Shaping a nanobody interface on a DUF1667 protein

An exposed patch of greasy side chains with acidic residues at its rim poses a double problem. A binder has to shield the nonpolar surface from water, yet leave no charge or backbone group buried without a partner. Here the patch belongs to a DUF1667 domain-containing protein from Thomasclavelia ramosa, and the binder is a nanobody (VHH).

Target sequence: MNDMEVIKLTCINCPLGCALEVRYIDEEYVVTGNRCIRGKKYALAEISNPTRILTTTIRVKNSPYMLSVKSNGGIAKDKIFECIQILKEIEVQAPISMNEIIVANILDSGIDIVATKSIGGDELYG

Starting nanobody: DVQLVESGGGLVQPGGSLRLSCAASESISNIIQVAWYRQGPGEQRELVAVIYSSGVIYYADSVKGRFTISRDNAKNMVYLLMSNLRPEDTAVYYCNRGSKSPWGQGTQVTVSS

The predicted pose of the binder on its target:
């Protein structure tokens, strides 16, 4: 009786953009409309805990270079924009090592923002 | 090694105010974030407020409009001004650079009539 709810998604894993439907039947989620296994995996992850890896750049004090960063895990999809707004306002100081934690536990997510490259102290203006 | 030391806790009546202090062992102008967390009896530690080096501030929904976080770079201090306190604000309060840094001893805030 409760299997009438249908969640509709568009698969983002390939150019086909399959129209996916997710139903709750017999105590499990059933995905239809996928043309490959990646569409099924995408749909199941999306309905249970939609997360994304965040990647962006951060300003470096007294430097012409930006620091590339990423999240070290999935951040809730509805928090991504807020995380980016925080990161756009931050300025870091060299030297910075690859994999260094730049922002710990962003928005109490349990997820850190880490450097994806190094910037030495000799890469500054002047 | 930056060390953060909490102080300013105490016993306060509901509706009262209290200002917590977080003293840093070195310049906070080089610290990306300083956050206040709290842990109530039998509860997990939760984020209360964060101030970033840019001056951007985040508050947990449970304290918005009642708590104010601020920093004084000249004194190497971060403050949490708590107003209109409620019994549910009773907790040990910690300041930290994020949950991955060592925790201090914290400062107890008790809101009780």
């Amino acid at each position: 009786m409760n299997d009438m709810e249908v969640i509709k998604l568009t698969c983002i894993n390939c150019p086909l953009g399959c129209a996916l439907e997710v139903r709750y039947i017999d105590e499990e989620y059933v995905v239809t409309g996928n043309r490959c296994i990646r569409g099924k995996k995408y749909a199941l992850a999306e309905i249970s805990n939609p997360t994304r890896i965040l990647t962006t750049t951060i300003r470096v004090k007294n430097s012409p270079y930006m620091l590339s960063v990423k999240s070290n895990g999935g951040i809730a999809k509805d928090k991504i924009f807020e995380c980016i707004q925080i990161l756009k306002e931050i300025e870091v100081q060299a030297p910075i090592s690859m994999n260094e934690i730049i922002v710990a536990n962003i928005l109490d997510s349990g997820i850190d923002i880490v450097a994806t490259k190094s910037i030495g102290g000799d890469e500054l203006y002047g | 090694d930056v060390q953060l030391v909490e102080s300013g806790g105490g016993l306060v009546q509901p509706g009262g105010s209290l200002r917590l202090s977080c003293a840093a062992s070195e310049s906070i102008s080089n610290i990306i974030q300083v956050a206040w967390y709290r842990q109530g009896p039998g509860e997990q530690r939760e984020l209360v407020a964060v101030i970033y080096s840019s001056g951007v501030i985040y508050y947990a929904d449970s304290v918005k409009g009642r708590f104010t976080i601020s920093r004084d770079n000249a004194k190497n201090m971060v403050y949490l001004l708590m107003s209109n306190l409620r019994p549910e604000d009773t907790a040990v309060y910690y300041c930290n650079r994020g949950s991955k840094s060592p925790w201090g001893q914290g400062t107890q805030v008790t809101v009780s009539s």

Residues are numbered sequentially along each chain, not by an antibody scheme. All structures and effects below come from a structural model, so they are plausible predictions that no experiment has checked.

The site spans a target helix bearing I86 and E89 and the loops that follow it. At the start, the nanobody's CDR1 places I32 against target I90 and Q33 against target V103. In CDR2, Y52, S54 and Y58 meet target I86, E89 and L107, respectively, while framework residue L47 rests on target D108. Every mutation is made in the nanobody and judged against the baseline, the best design up to that point.

Mutant 1. Q33V alters a CDR1 glutamine that lies against target V103 and hydrogen-bonds to the backbone of target A104. The mutation is predicted to impair binding, and the model no longer places the nanobody with confidence. Valine is shorter and has no polar side-chain group, so the likely cost is the hydrogen bond.

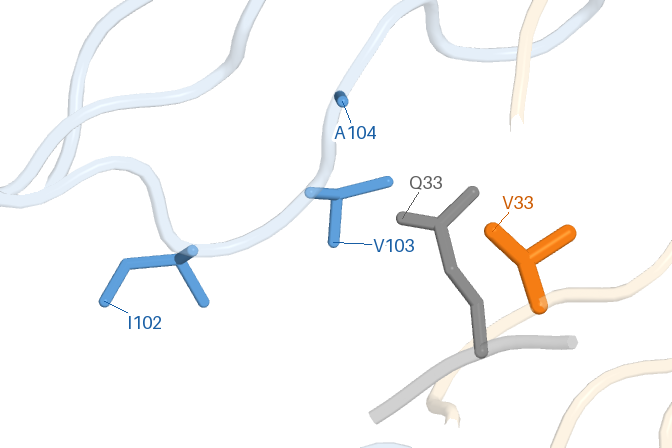
Q33V beside target I102, V103 and A104, with the old side chain in gray, the new one in orange and the target's residues in blue. These views use one predicted model apiece and draw its polar contacts as dashes; the text counts only contacts that most of the models share.

Mutant 2. S53R replaces a CDR2 serine that only grazes target I90. The modelled interface deteriorates, leaving no reliable docking arrangement. A long, charged side chain may be hard to accommodate next to isoleucine, though there are no dependable contacts to confirm this.

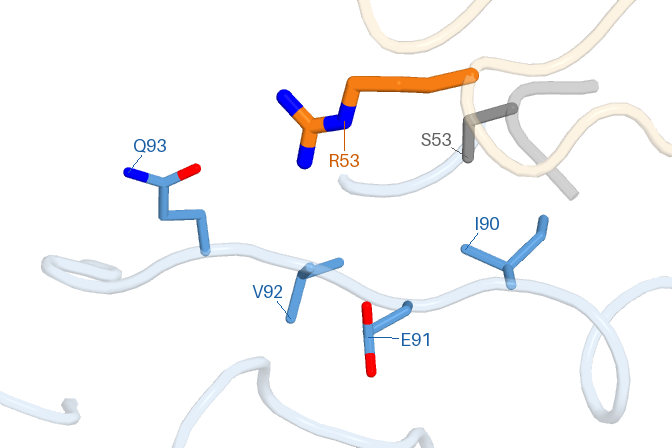
S53R near target I90, E91, V92 and Q93.

Mutant 3. N30S shortens a CDR1 asparagine that brushes target Q93. Predicted binding is essentially unchanged, and the starting design remains the baseline. Serine makes the same faint contact, which suggests that little depends on this side chain.

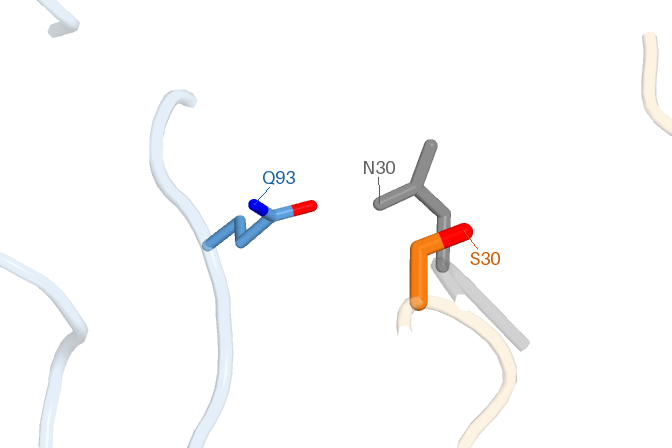
N30S next to target Q93.

Mutant 4. V56R changes a CDR2 valine that has no consistent contact with the target. The modelled interface improves greatly, and this mutant becomes the baseline. R56 lies against target I86 and forms a salt bridge with target E89. Arginine probably suits this helix because its hydrocarbon stem can cover the isoleucine while its positive tip pairs with the glutamate.

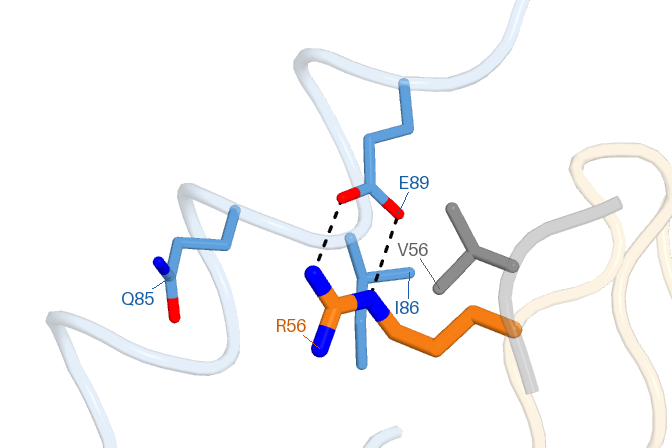
V56R with target Q85, I86 and E89.

Mutant 5. Q33Y puts an aromatic ring in place of the glutamine, which in the new baseline contacts target V103 and A104 and keeps its backbone hydrogen bond. This is predicted to impair binding severely, and no convincing complex emerges. Tyrosine can form hydrogen bonds too, but its hydroxyl sits at the end of a rigid ring and probably cannot take the amide's place.

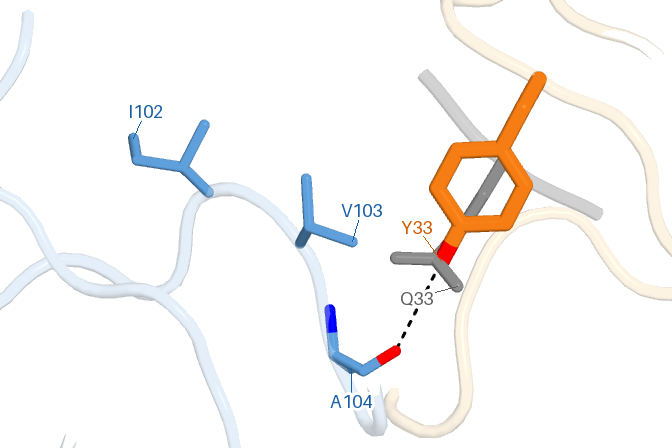
Q33Y with target I102, V103 and A104.

Mutant 6. R56G removes the CDR2 side chain that covers target I86 and pairs with target E89. The modelled interface deteriorates sharply, and the nanobody's placement becomes uncertain. Glycine can supply neither interaction and may also loosen the loop, a result consistent with arginine acting as an anchor.

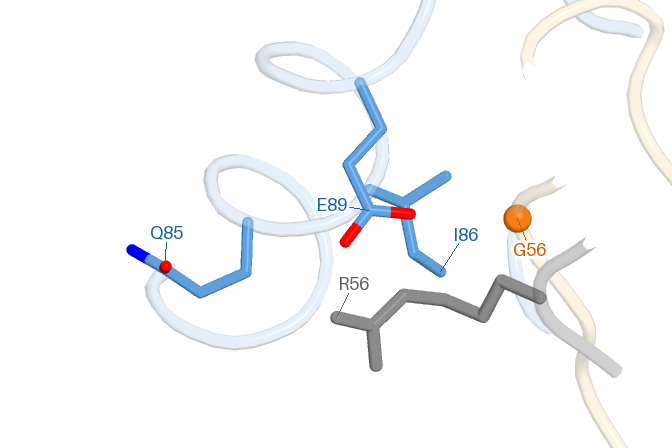
R56G with target Q85, I86 and E89.

Mutant 7. Q33F offers a purely nonpolar ring where glutamine meets target V103 and the A104 backbone. Predicted binding is badly impaired, with no trustworthy pose. Valine and phenylalanine differ widely in size, yet both fare worse than glutamine, so greasy surface alone seems a poor substitute for a well-placed amide.

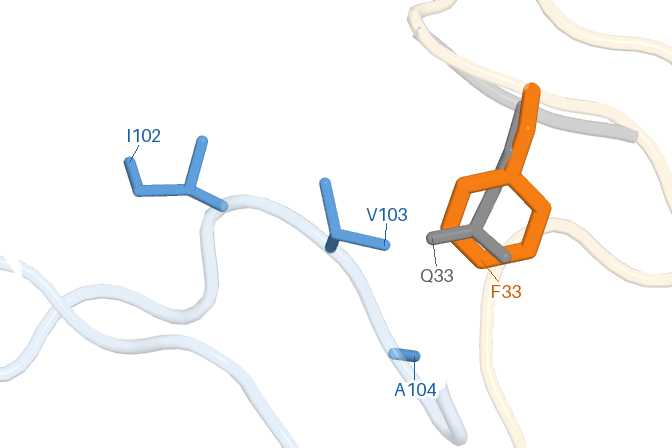
Q33F with target I102, V103 and A104.

Mutant 8. Y52W enlarges the CDR2 aromatic residue that rests on target I86. The modelled interface deteriorates markedly, and the model cannot settle on a bound arrangement. Tryptophan's fused rings may be too wide for the space, and it lacks tyrosine's hydroxyl.

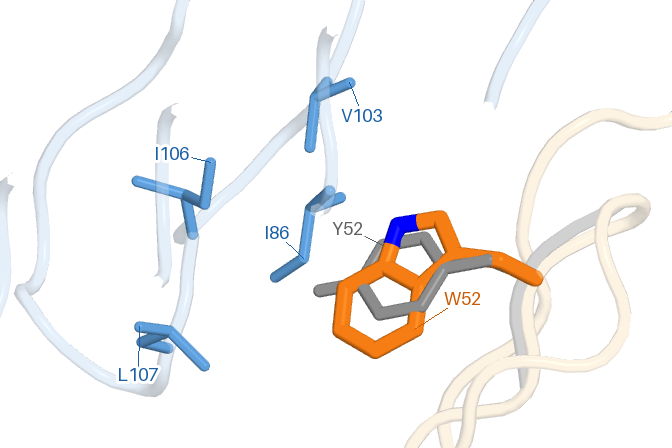
Y52W among target I86, V103, I106 and L107.

Mutant 9. Y52V exchanges the same tyrosine, the one on target I86, for a small branched side chain. This too is predicted to impair binding greatly, and the docking is again unreliable. Valine probably falls short of the surface that the ring covers. Taken with tryptophan, it suggests that the position needs a particular shape as well as nonpolar character.

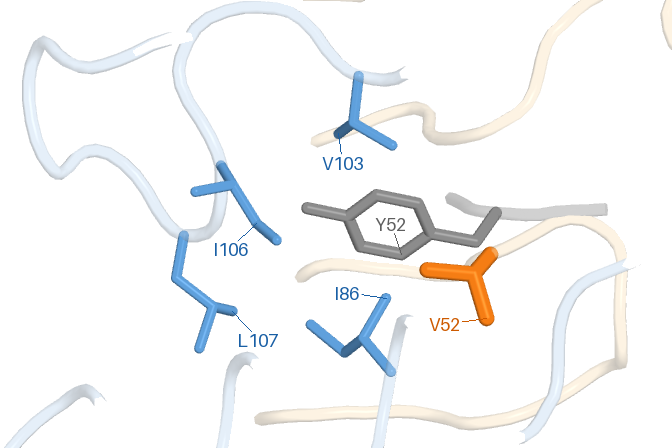
Y52V among target I86, V103, I106 and L107.

Mutant 10. Y58W changes another CDR2 tyrosine, which in the baseline lies across target L107 and D108. The modelled interface deteriorates heavily and loses any well-defined pose. The larger ring system may not fit against this loop, although that is an inference from its size.

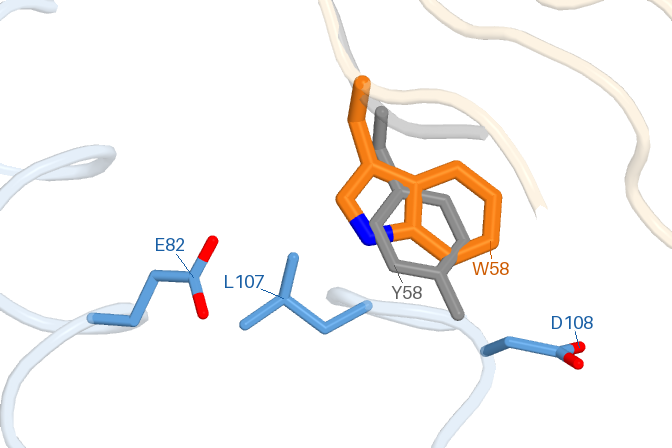
Y58W with target E82, L107 and D108.

Mutant 11. I32V trims a methylene group from the CDR1 residue that presses on target I90. The mutation is predicted to improve binding and joins V56R in the baseline. V32 makes only light contact with target I90, E91, V92, I102 and V103. These touches do not clearly explain the gain, but a smaller side chain might let the loop seat more comfortably.

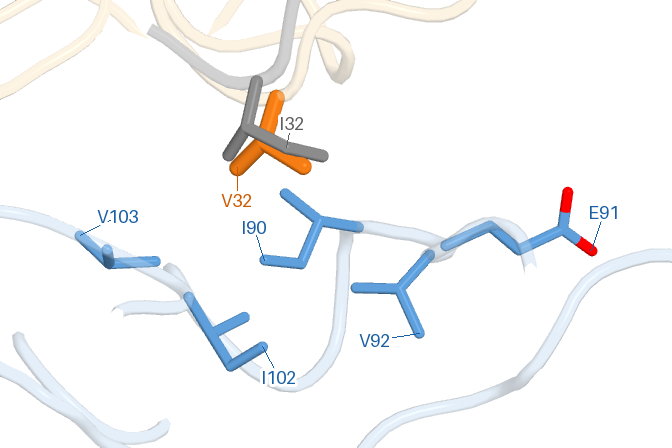
I32V with target I90, E91, V92, I102 and V103.

Mutant 12. Q33R brings a longer, positive side chain to the position that contacts target V103 and hydrogen-bonds to the A104 backbone. A large impairment of binding is predicted. The nanobody shifts to a different pose, where R33 forms a salt bridge with target E5 and lies against target Y24. Arginine apparently cannot reproduce glutamine's fit at the original site, and a salt bridge elsewhere does not make up for it.

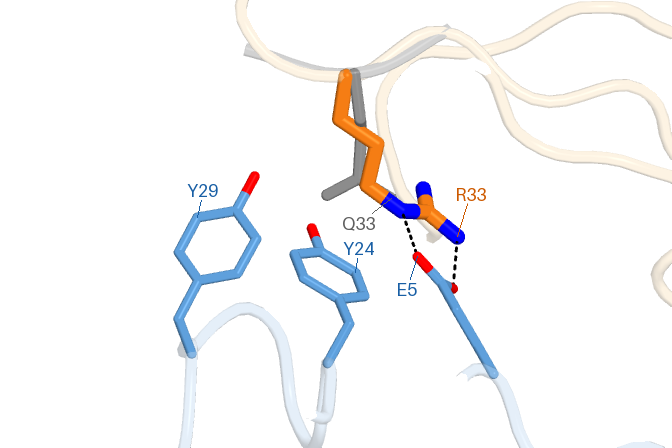
Q33R with target E5, Y24 and Y29.

Mutant 13. S54G removes the side chain of a CDR2 serine that sits against target E89. The modelled interface improves, so the baseline now carries I32V/S54G/V56R. G54 itself only skims target E89 and I90, and the new contacts appear at its neighbors. Nanobody Y52 now reaches target V103 and hydrogen-bonds to the backbone of target L107, while R56 extends its contact to target Q85. Glycine's small size and backbone freedom probably let CDR2 settle closer.

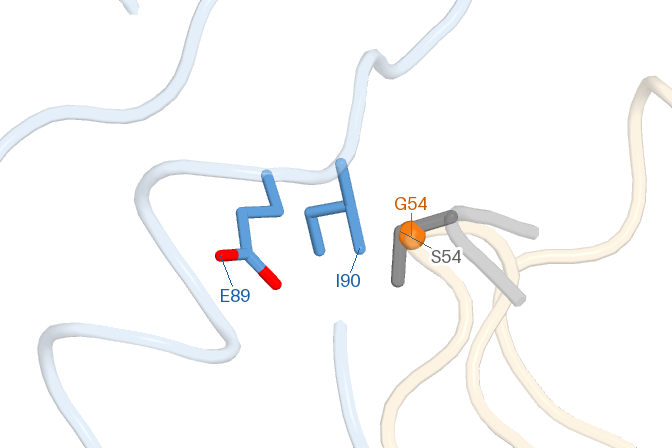
S54G beside target E89 and I90.

Mutant 14. Y58F deletes the hydroxyl from the ring that covers target L107 and D108. The modelled interface is about as good as before, and the baseline keeps tyrosine. F58 makes the same contacts, so the six-membered ring seems to do the work and the hydroxyl appears dispensable.

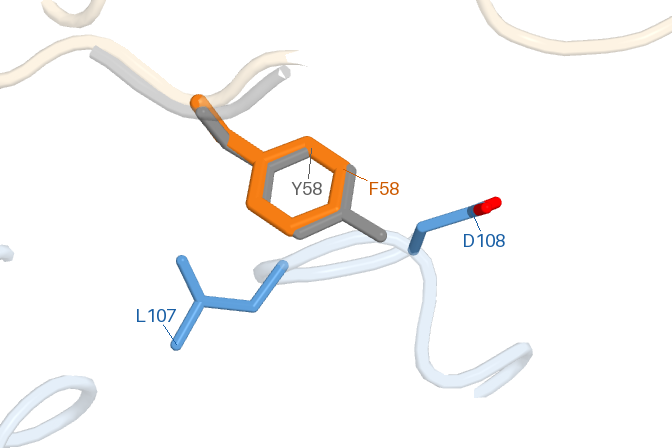
Y58F against target L107 and D108.

Mutant 15. N30S is tried on the current baseline, where the CDR1 asparagine now hydrogen-bonds to target K61. Once more, predicted binding hardly moves, and the mutation is not kept. Serine gives up the bond and just brushes target Q93. A hydrogen bond at the rim may be worth little because water can readily replace it.

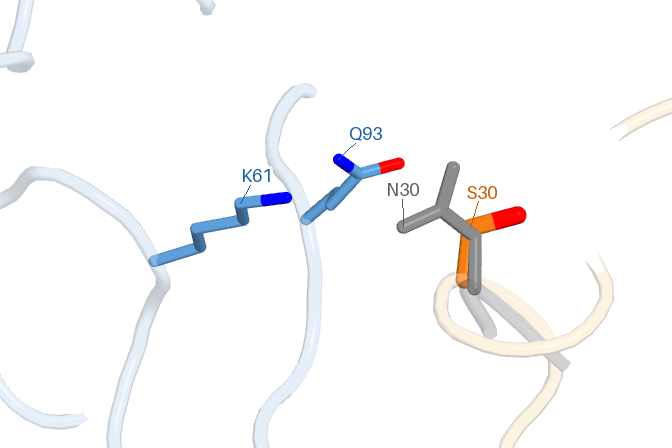
N30S with target K61 and Q93.

Mutant 16. N30Q lengthens the side chain that bonds to target K61 while keeping its amide. The predicted effect on binding is neutral, so asparagine stays. Q30 rests on target Q93 instead, and nanobody framework residue Y37 gains a hydrogen bond to target N105. The contacts seem to be exchanged without net benefit.

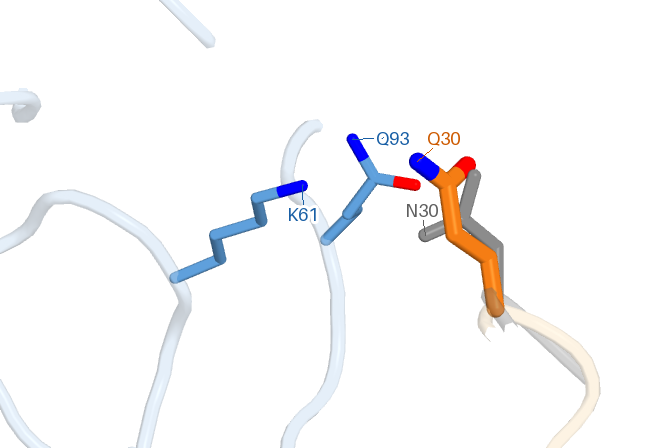
N30Q with target K61 and Q93.

Mutant 17. G54R places a long, charged side chain where CDR2 glycine lightly touches target E89 and I90. The modelled interface deteriorates steeply. R54 presses on both residues and makes a backbone-to-backbone hydrogen bond with E89, but its positive charge comes close to that of target R59. Meanwhile nanobody Q33 loses its packing on target V103 and A104, and Y52 loses target V103. The added bulk probably pushes the nanobody off its central contacts, and charge repulsion may add to the cost.

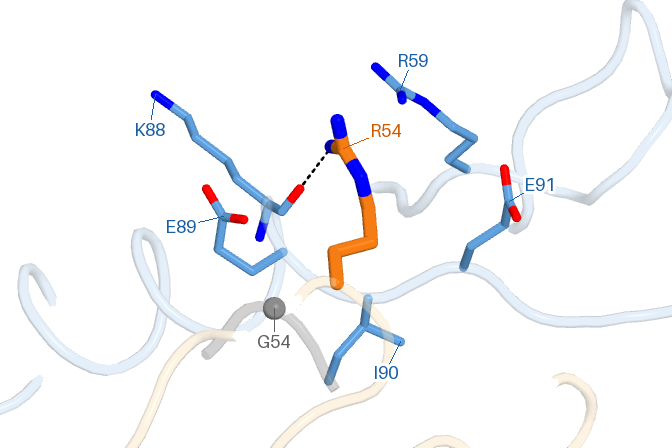
G54R with target R59, K88, E89, I90 and E91.

Mutant 18. Y52S keeps a hydroxyl but drops the ring of the tyrosine that now contacts target I86 and V103 and bonds to the L107 backbone. This is predicted to impair binding drastically, and no dependable complex is found. Serine is presumably too short either to cover the nonpolar surface or to reach the backbone.

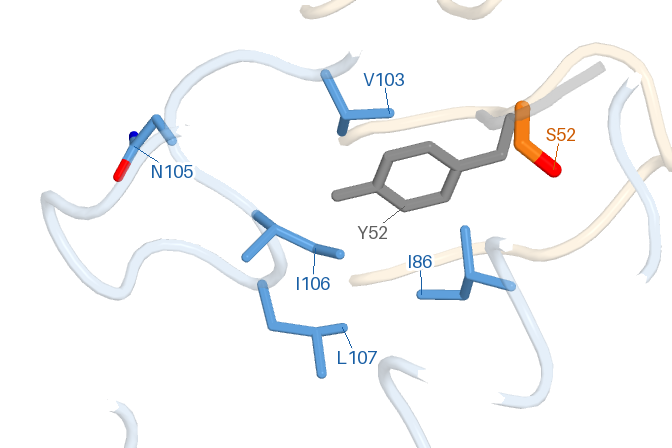
Y52S with target I86, V103, N105, I106 and L107.

Mutant 19. G54H sets an imidazole ring at the point where glycine skims target E89 and I90. The modelled interface deteriorates substantially. H54 packs against both and hydrogen-bonds to the E89 backbone, yet the contacts that arrived with glycine disappear: nanobody Y52 loses target V103 and its bond to L107, and R56 loses target Q85. Histidine is usually neutral, so bulk or reduced backbone freedom is the likelier problem it shares with arginine. A residue can gain contacts while the interface as a whole gets worse.

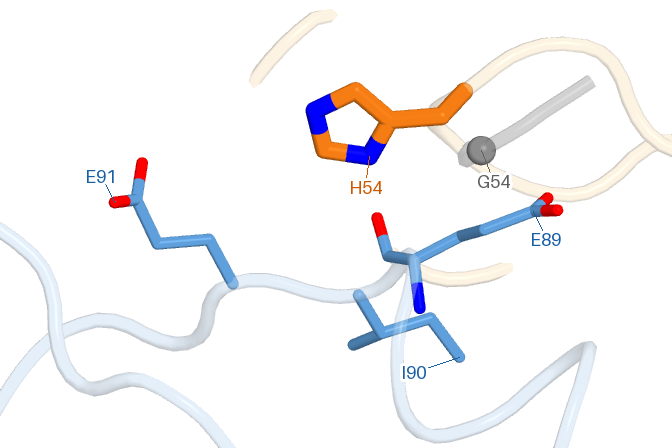
G54H with target E89, I90 and E91.

The best design is mutant 13, I32V/S54G/V56R. Its interface is modelled with confidence, and it is predicted to bind far better than the starting nanobody.

Final nanobody: DVQLVESGGGLVQPGGSLRLSCAASESISNIVQVAWYRQGPGEQRELVAVIYSGGRIYYADSVKGRFTISRDNAKNMVYLLMSNLRPEDTAVYYCNRGSKSPWGQGTQVTVSS

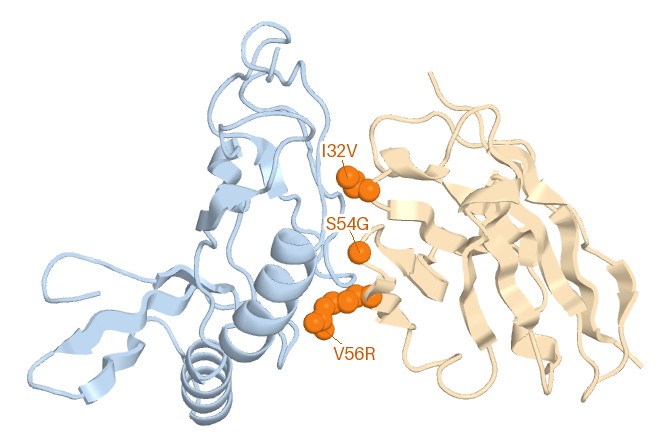
The whole final complex, with the target in pale blue, the nanobody in pale orange and the side chains that differ from the start as orange spheres.

For this target, the predictions favor an interface carried by nanobody positions 33, 52, 56 and 58. Glutamine at 33 covers target V103 and A104 and bonds to the A104 backbone. Tyrosine at 52 spans target I86 and V103 and bonds to the L107 backbone. Arginine at 56 lies along target Q85 and I86 and pairs with E89. Position 58 needs a single aromatic ring, tyrosine or phenylalanine, over target L107 and D108.

Around these anchors, the predictions favor small residues: valine at 32, which rests on target I90 in the final model, and glycine at 54. Position 30 accepts asparagine, serine or glutamine about equally. They argue against replacing Q33 or Y52, removing the side chain at 56, using tryptophan at 58, or adding bulk at 54. Positive charge is favored where it can pair with target E89 from position 56, while arginine at 33, 53 or 54 is best avoided.